Side-chain swaps in a nanobody designed against a long-chain-fatty-acid–CoA ligase

The target is a long-chain-fatty-acid–CoA ligase from a Desulfobacterales bacterium, possibly a single domain of it.

Target sequence: MKNKKKRLTNTVINKKEARHLRALGHHLSPLAMLGREGAADSVLAAINDVLRKRELIKIKIQNNCPLERQEAATIVSSASGSAVVQVIGHMILLYRPNPDLPAEQRIRF

Starting nanobody, numbered sequentially along the chain: QVQLQESGGGLVQPGGSLRLSCAASGTGLFSYVVGWYRQAPGKERELVASILKNGITVYAESVEGRFTISRDNVKNTLYLQMNSLKPEDTAMYYCRDKIEDSWGQGTQVTVSS

Folding the sequences together gives this model.
């Protein structure tokens, strides 16, 4: 059997799901940072690694990041196949469901 | 430092097409994030499109579906294919390396009947 990389697809969420995810994400600390190099492959790989372990994560856009906030959100969501739940201040809240996680670690709606 | 030179601007009728090119030279290569900006008379410079080295693209809403950004990492060249041009696209177009914060001198695009 041939091993393939997990295919990245955009996650789609509805309005009710977005409200739920925003409430869950309100107090999260950022787990990844976008810095001077913006969204280099290394930081995109780190975001993917964190999303494998947690379905909802927060990313911080550092002051030296050359990307505009909405530009950064588009790039990281596209690269990770995640949904952008919220962009507020210098923070991006991302959601990507992972069916391979134990049920108690999965976000329920 | 990377030095940037745009080309391909000109006068074109509405509905027409142009392809802009930006060559990077000097001691540097295009960085991971590069893009096109434009500045119309009396307006602030605005992002048109960005492309990452890995091929991810971002477009301004006003140009999505009409413009295509691309990069050739071997030739170290950035392109902007502009189709279905409108008078509102009239502007000076600038190439930018967003990490080095380097700008070209600009190339004028004028869309007029």
């Amino acid at each position: 059997m041939k091993n393939k990389k997990k295919r990245l697809t955009n996650t789609v969420i509805n309005k009710k799901e977005a409200r739920h995810l925003r409430a869950l994400g309100h107090h999260l600390s950022p787990l990844a940072m976008l810095g001077r190099e913006g969204a280099a492959d290394s930081v995109l790989a780190a975001i993917n690694d964190v999303l494998r372990k947690r379905e909802l994560i927060k990313i911080k856009i550092q002051n030296n990041c050359p990307l505009e906030r909405q530009e950064a959100a588009t790039i990281v969501s596209s690269a990770s196949g995640s949904a952008v739940v919220q962009v507020i201040g210098h923070m991006i809240l991302l959601y990507r469901p992972n069916p391979d996680l134990p049920a108690e670690q999965r976000i329920r709606f | 430092q990377v030095q940037l030179q745009e080309s391909g601007g000109g006068l074109v009728q509405p509905g027409g097409s142009l392809r802009l090119s930006c060559a990077a030279s000097g001691t540097g290569l295009f960085s991971y994030v590069v893009g096109w900006y434009r500045q119309a008379p009396g307006k602030e410079r605005e992002l048109v499109a960005s492309i990452l080295k890995n091929g991810i693209t971002v477009y301004a809403e006003s140009v999505e579906g009409r413009f295509t950004i691309s990069r050739d990492n071997v030739k170290n060249t950035l392109y902007l294919q502009m189709n279905s041009l409108k008078p509102e696209d009239t502007a000076m177009y600038y190439c930018r390396d967003k990490i080095e914060d380097s700008w070209g001198q600009g190339t004028q695009v004028t869309v007029s009947s």

None of these binders has been made or assayed, and all structures and outcomes are computed predictions.

The first variant, L52→Y in the binder's CDR2, is predicted to be very harmful. The original leucine rests against the target's A39 and I75, whereas with tyrosine the complex cannot be modelled reliably. A large ring with a hydroxyl may fit poorly on this small nonpolar patch. The starting design remains the current lead.

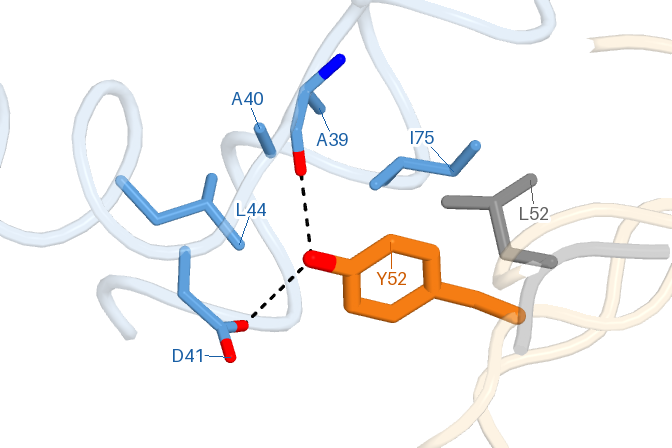
L52→Y beside the target's A39, A40, D41, L44 and I75, with the old side chain in gray, the new one in orange and target residues in blue. The close-ups each come from a single predicted structure, whose polar contacts are dashed; only those that persist from model to model count as bonds in the text.

Also in CDR2, N54→R is predicted to be harmless but brings no gain, and it is not kept. Asparagine hydrogen-bonds to the target's D41, while arginine only grazes D41, L44 and A79 and forms no salt bridge. The binder shifts, and its Y32 gains hydrogen bonds to the target backbone at E37 and A39, which may offset the loss.

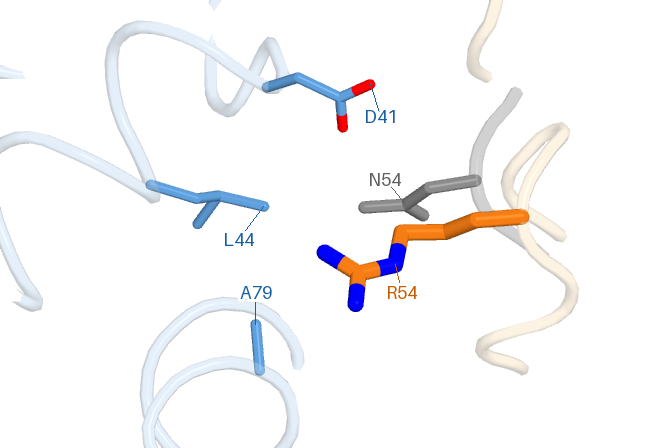
N54→R with the target's D41, L44 and A79.

The CDR2 swap V58→A is superior by the score and becomes the current lead. Valine lies against E71, T74 and I75 on a target helix, and alanine retains only the contact with I75. The shorter reach does not itself explain the gain, but a methyl group may let the helix sit more comfortably than a branched side chain does.

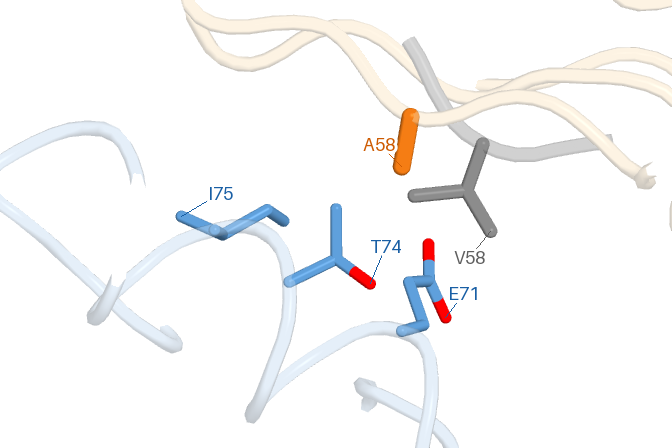
V58→A with the target's E71, T74 and I75.

With S50→V in CDR2, the design is far inferior by the score, and the swap is dropped. Serine hydrogen-bonds to the target's E71, but valine has no hydroxyl to offer and makes no lasting contact. The binder's framework residue L47 also loses touch with the target's E68. The likely cost is that the E71 carboxylate is deprived of a polar partner.

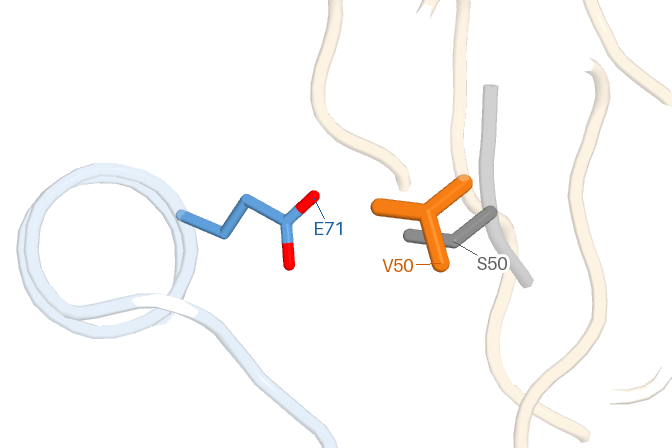
S50→V with the target's E71.

The next variant, L52→R, is predicted to be strongly harmful and is discarded. Leucine's nonpolar contacts with the target's A39 and I75 give way to a complex with no dependable arrangement. Arginine is long and charged, and neither of those target side chains can compensate for burying its charge, which may account for the result.

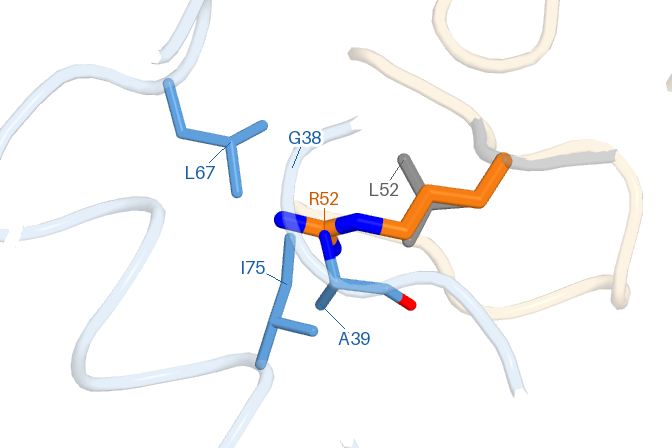
L52→R laid onto the earlier design's pose, with the target's G38, A39, L67 and I75.

S50→M is inferior by the score, by a wide margin, so serine stays. The hydrogen bond to the target's E71 is again given up, and this time the binder's placement becomes uncertain. Methionine is flexible, but like valine it is larger than serine and cannot donate a side-chain hydrogen bond, so both size and chemistry may count against it.

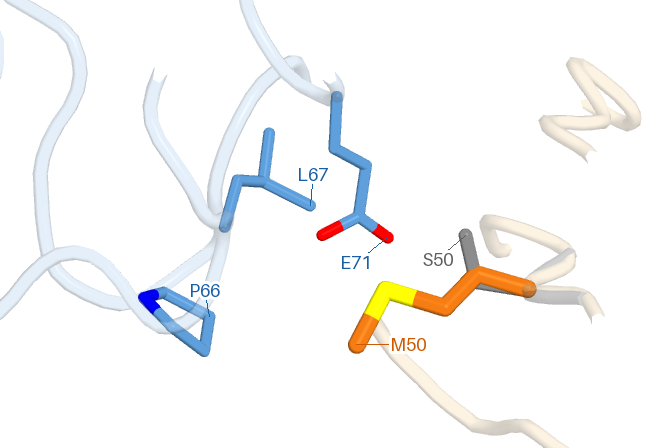
S50→M laid onto the earlier design's pose, with the target's P66, L67 and E71.

In CDR1, V33→S is predicted to be very harmful and is not adopted. In the current lead, valine sits against the ring of P66 in a target loop, while the serine variant finds no reliable binding position. A small polar side chain probably leaves this hydrophobic spot poorly covered.

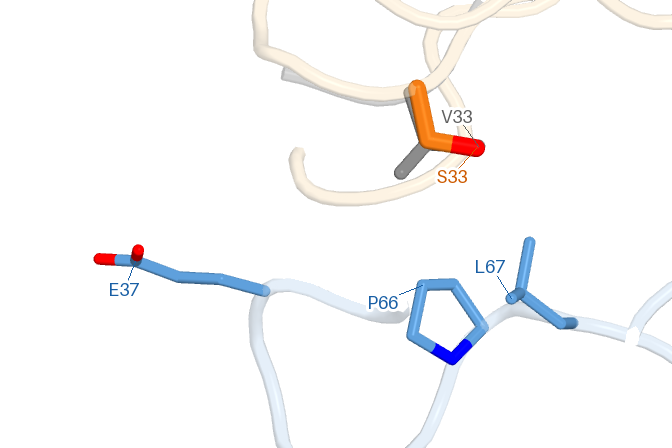
V33→S with the target's E37, P66 and L67.

The swap A58→G leaves the design far inferior by the score, and alanine is retained. Its methyl group touches the target's I75, whereas glycine holds no contact and the binder moves. Taken with the valine result, this suggests that the position needs a little nonpolar bulk and no more. Glycine may also loosen the binder's backbone.

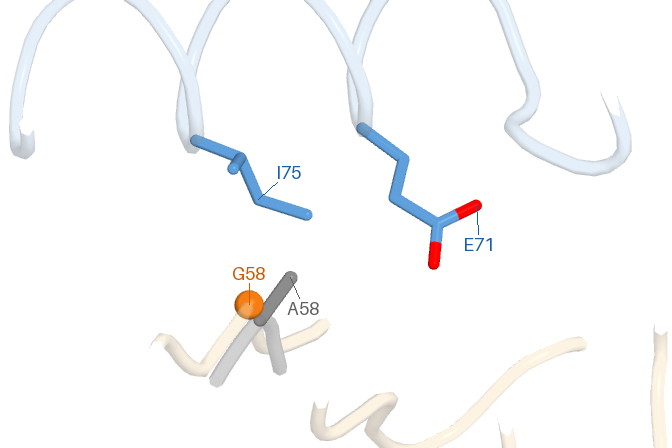
A58→G with the target's E71 and I75.

V33→L is predicted to be helpful, and this variant becomes the current lead. Where valine touches only the target's P66, the longer leucine reaches both P66 and L67. The binder resettles, so that its Y32 lies against the target's A39 and hydrogen-bonds to the backbone of E37 and A39. Meanwhile, the binder's L52, N54 and K98 lose their packing against A39, D41 and P66, respectively. Fuller coverage of the hydrophobic loop plausibly outweighs these losses, in keeping with the poor showing of serine.

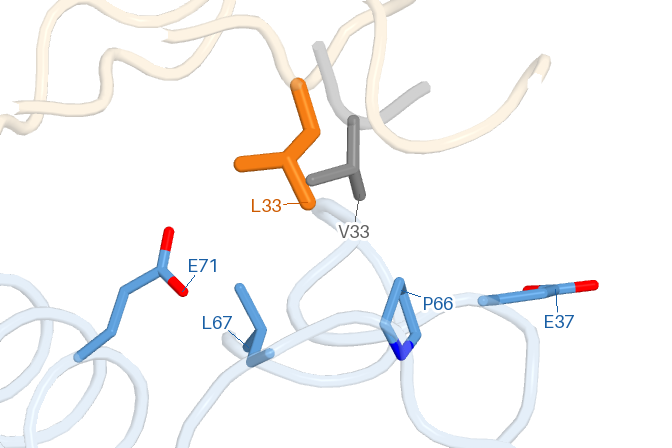
V33→L with the target's E37, P66, L67 and E71.

The CDR1 swap L29→I is neither superior nor inferior by the score, and the current lead stands. Neither side chain makes sustained contact with the target, so exchanging one hydrophobic isomer for the other presumably leaves the interface as it is.

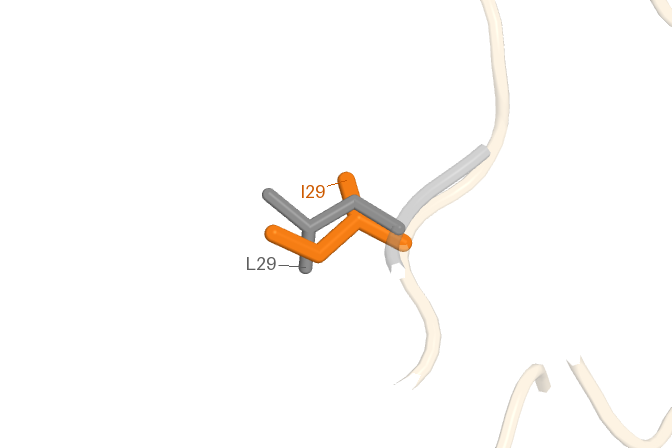
L29→I, with no target residue close enough to be drawn.

In CDR3, I99→L is predicted to be harmless, with no advantage, and is not carried forward. Isoleucine only brushes the target's P66, while leucine leans on E37 in another loop. Trading one modest contact for another appears to matter little here.

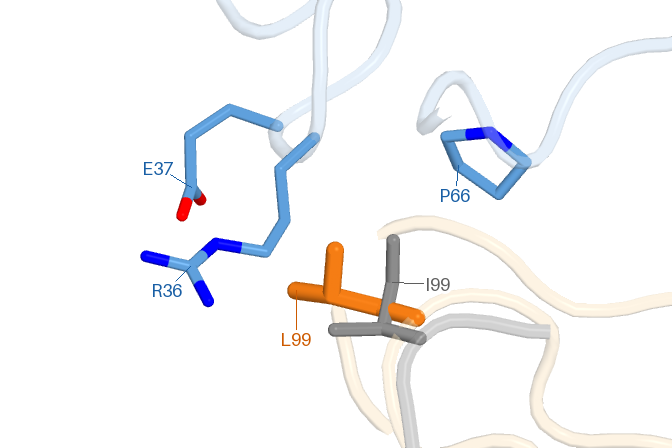
I99→L with the target's R36, E37 and P66.

The variant L29→S comes out level by the score and is set aside. Serine, like leucine, has no persistent partner on the target. Since a small polar residue serves as well as either hydrophobic one, position 29 seems to contribute little to predicted binding.

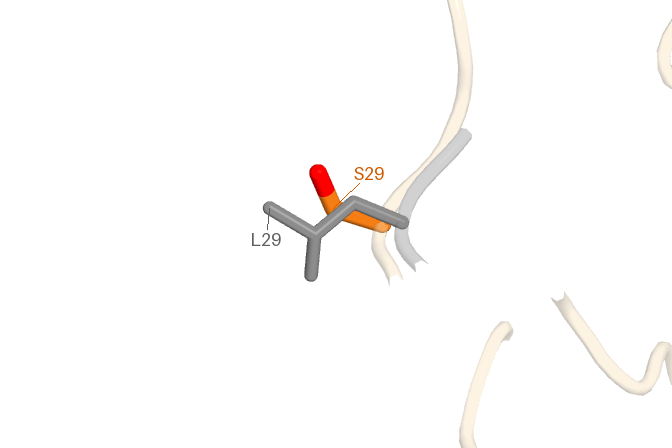
L29→S, with no target residue close enough to be drawn.

Y32→P in CDR1 is predicted to be harmless, though it does not displace the current lead. Tyrosine hydrogen-bonds to the target backbone at E37, A39 and A40 and lies against both alanines, and proline keeps none of this. Elsewhere, the binder's K98 gains contact with the target's P66 and its I99 with E37, while its L52 leaves I75. The closer approach of CDR3 may make up for the missing tyrosine, whose many contacts appear dispensable.

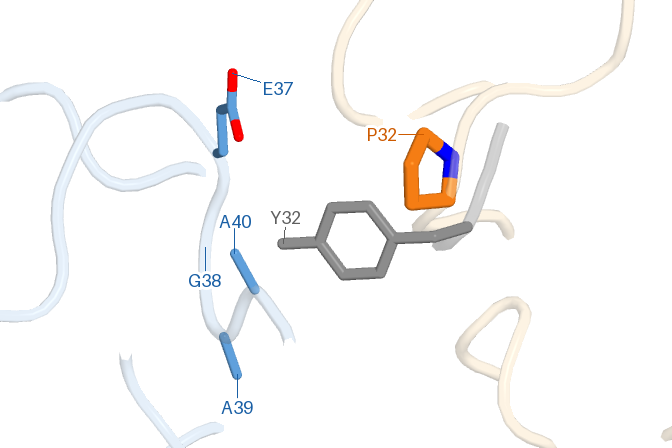
Y32→P with the target's E37, G38, A39 and A40.

For L52→N, the predicted effect is severely harmful, and leucine is kept. In the current lead it touches the target's I75, but with asparagine no trustworthy complex emerges. Asparagine is close to leucine in size, so excess bulk cannot explain all the results at this position. Tyrosine, arginine and asparagine each introduce a polar group, which suggests that the site favors a purely aliphatic side chain.

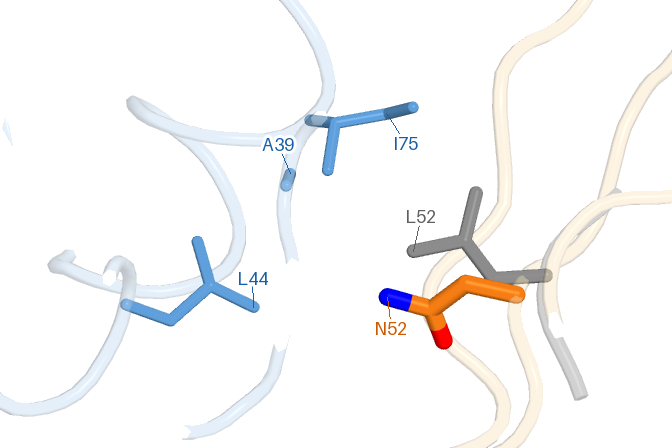
L52→N with the target's A39, L44 and I75.

The swap Y32→N is superior by the score and gives the new current lead. Of tyrosine's contacts with the target's E37, A39 and A40, asparagine retains just a hydrogen bond to the A39 backbone. As with proline, the binder's K98 meets the target's P66, its I99 meets E37, and its L52 loses I75. The comparison suggests that a compact residue at 32 lets CDR3 approach, and that asparagine does better than proline because its amide still holds the target loop.

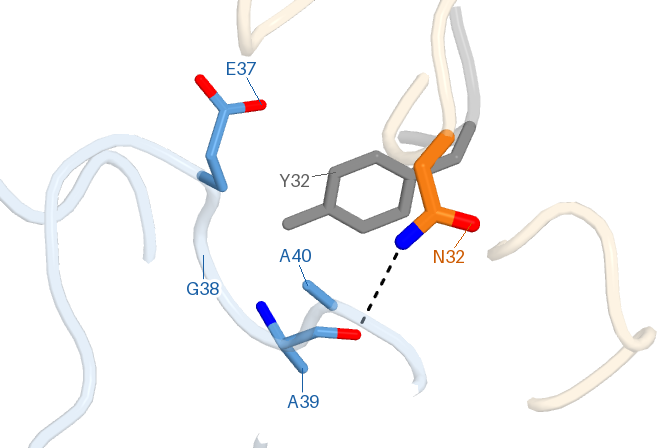
Y32→N with the target's E37, G38, A39 and A40.

In CDR2, G55→R is predicted to be harmless but no more, so it is not taken up. Glycine makes only glancing contact with the target's K5, and arginine finds no steady partner. The added side chain probably points into solvent, where its size and charge have little effect.

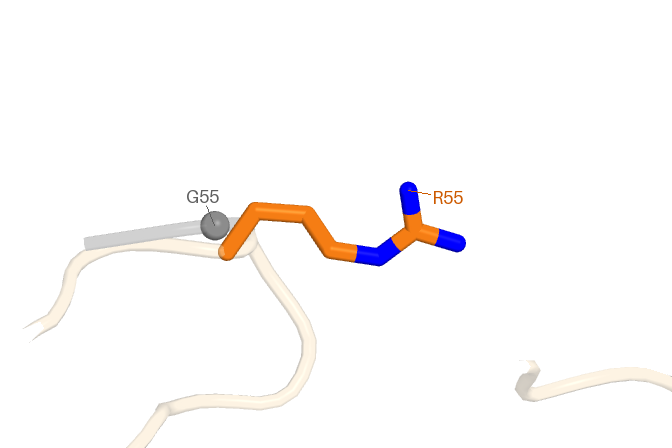
G55→R, with no target residue close enough to be drawn.

The CDR2 variant T57→P is on a par with the current lead by the score and is not retained. Threonine skims the target's T74, and proline skims both T74 and I75. The binder's L52 regains contact with the target's A39 and I75, and its N54 hydrogen-bonds to D41. These added contacts bring no net benefit, and they do not reveal why.

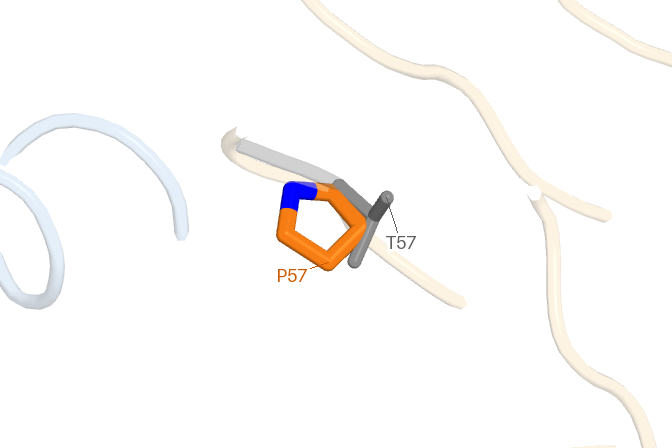
T57→P, with no target residue close enough to be drawn.

S50→Y is predicted to be highly harmful and is rejected. Serine's hydrogen bond to the target's E71 is replaced by a complex too uncertain to interpret. Tyrosine does have a hydroxyl, but carries it at the far end of a bulky ring. Together with valine and methionine, this points to a need for a hydrogen-bond donor on a very short side chain.

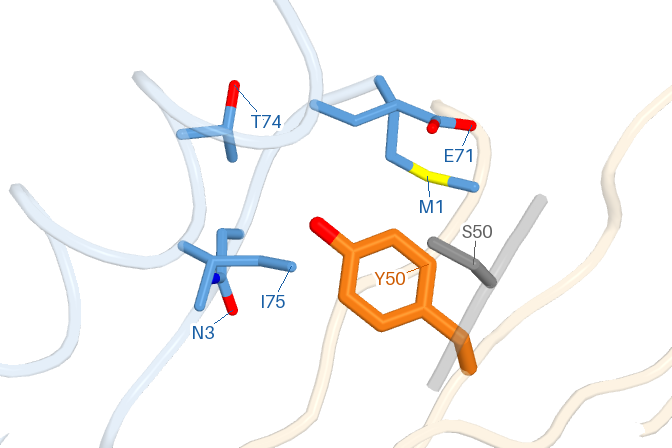
S50→Y with the target's M1, N3, E71, T74 and I75.

The best design overall carries V58→A, V33→L and Y32→N. It is far superior to the starting nanobody by the score, and its interface is predicted with confidence.

Final nanobody: QVQLQESGGGLVQPGGSLRLSCAASGTGLFSNLVGWYRQAPGKERELVASILKNGITAYAESVEGRFTISRDNVKNTLYLQMNSLKPEDTAMYYCRDKIEDSWGQGTQVTVSS

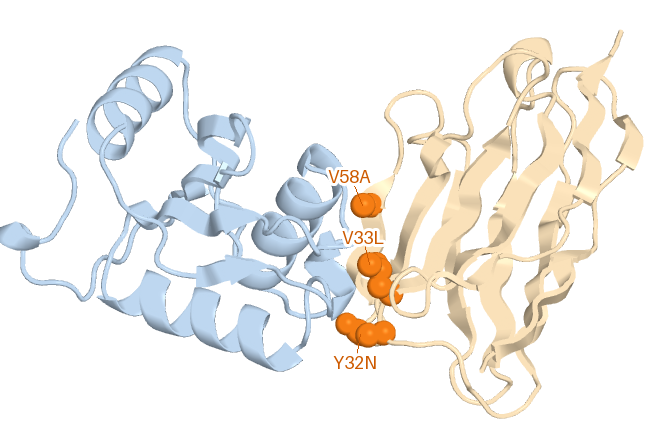
The whole final complex, with the target in pale blue, the binder in pale orange and the side chains that differ from the start as orange spheres.

The predictions favor a binder that surrounds the target's E71 with well-fitted partners. The binder's S50 donates a hydrogen bond to it, K98 forms a salt bridge with it, and L47 lies against it and the target's E68. Of these positions only 50 is varied, and serine is strongly preferred there to the larger residues tried. Along the same target helix, the binder's A58 meets E71 and T74 in the final model, while its I56, also never varied, covers I75 and A79. Alanine suits position 58 better than valine and far better than glycine. Leucine is favored at 52 even though it has no steady target contact in the final model, perhaps because it also supports the shape of CDR2.

On the target's loops, the predictions favor a hydrophobic side chain of leucine's reach at binder position 33, covering P66 and L67, and a compact hydrogen-bonding residue at 32, facing the backbone of A39. In CDR3, the binder's K98 both touches P66 and hydrogen-bonds to its backbone, and I99 rests on the target's E37. Binder positions 29, 54, 55, 57 and 99 tolerate the swaps tried without gaining from them. The changes to avoid are added bulk at 50, polar or charged groups at 52, a small polar residue at 33 and the loss of the side chain at 58. Overall, predicted binding seems to depend more on matching size and polarity at these few positions than on accumulating contacts.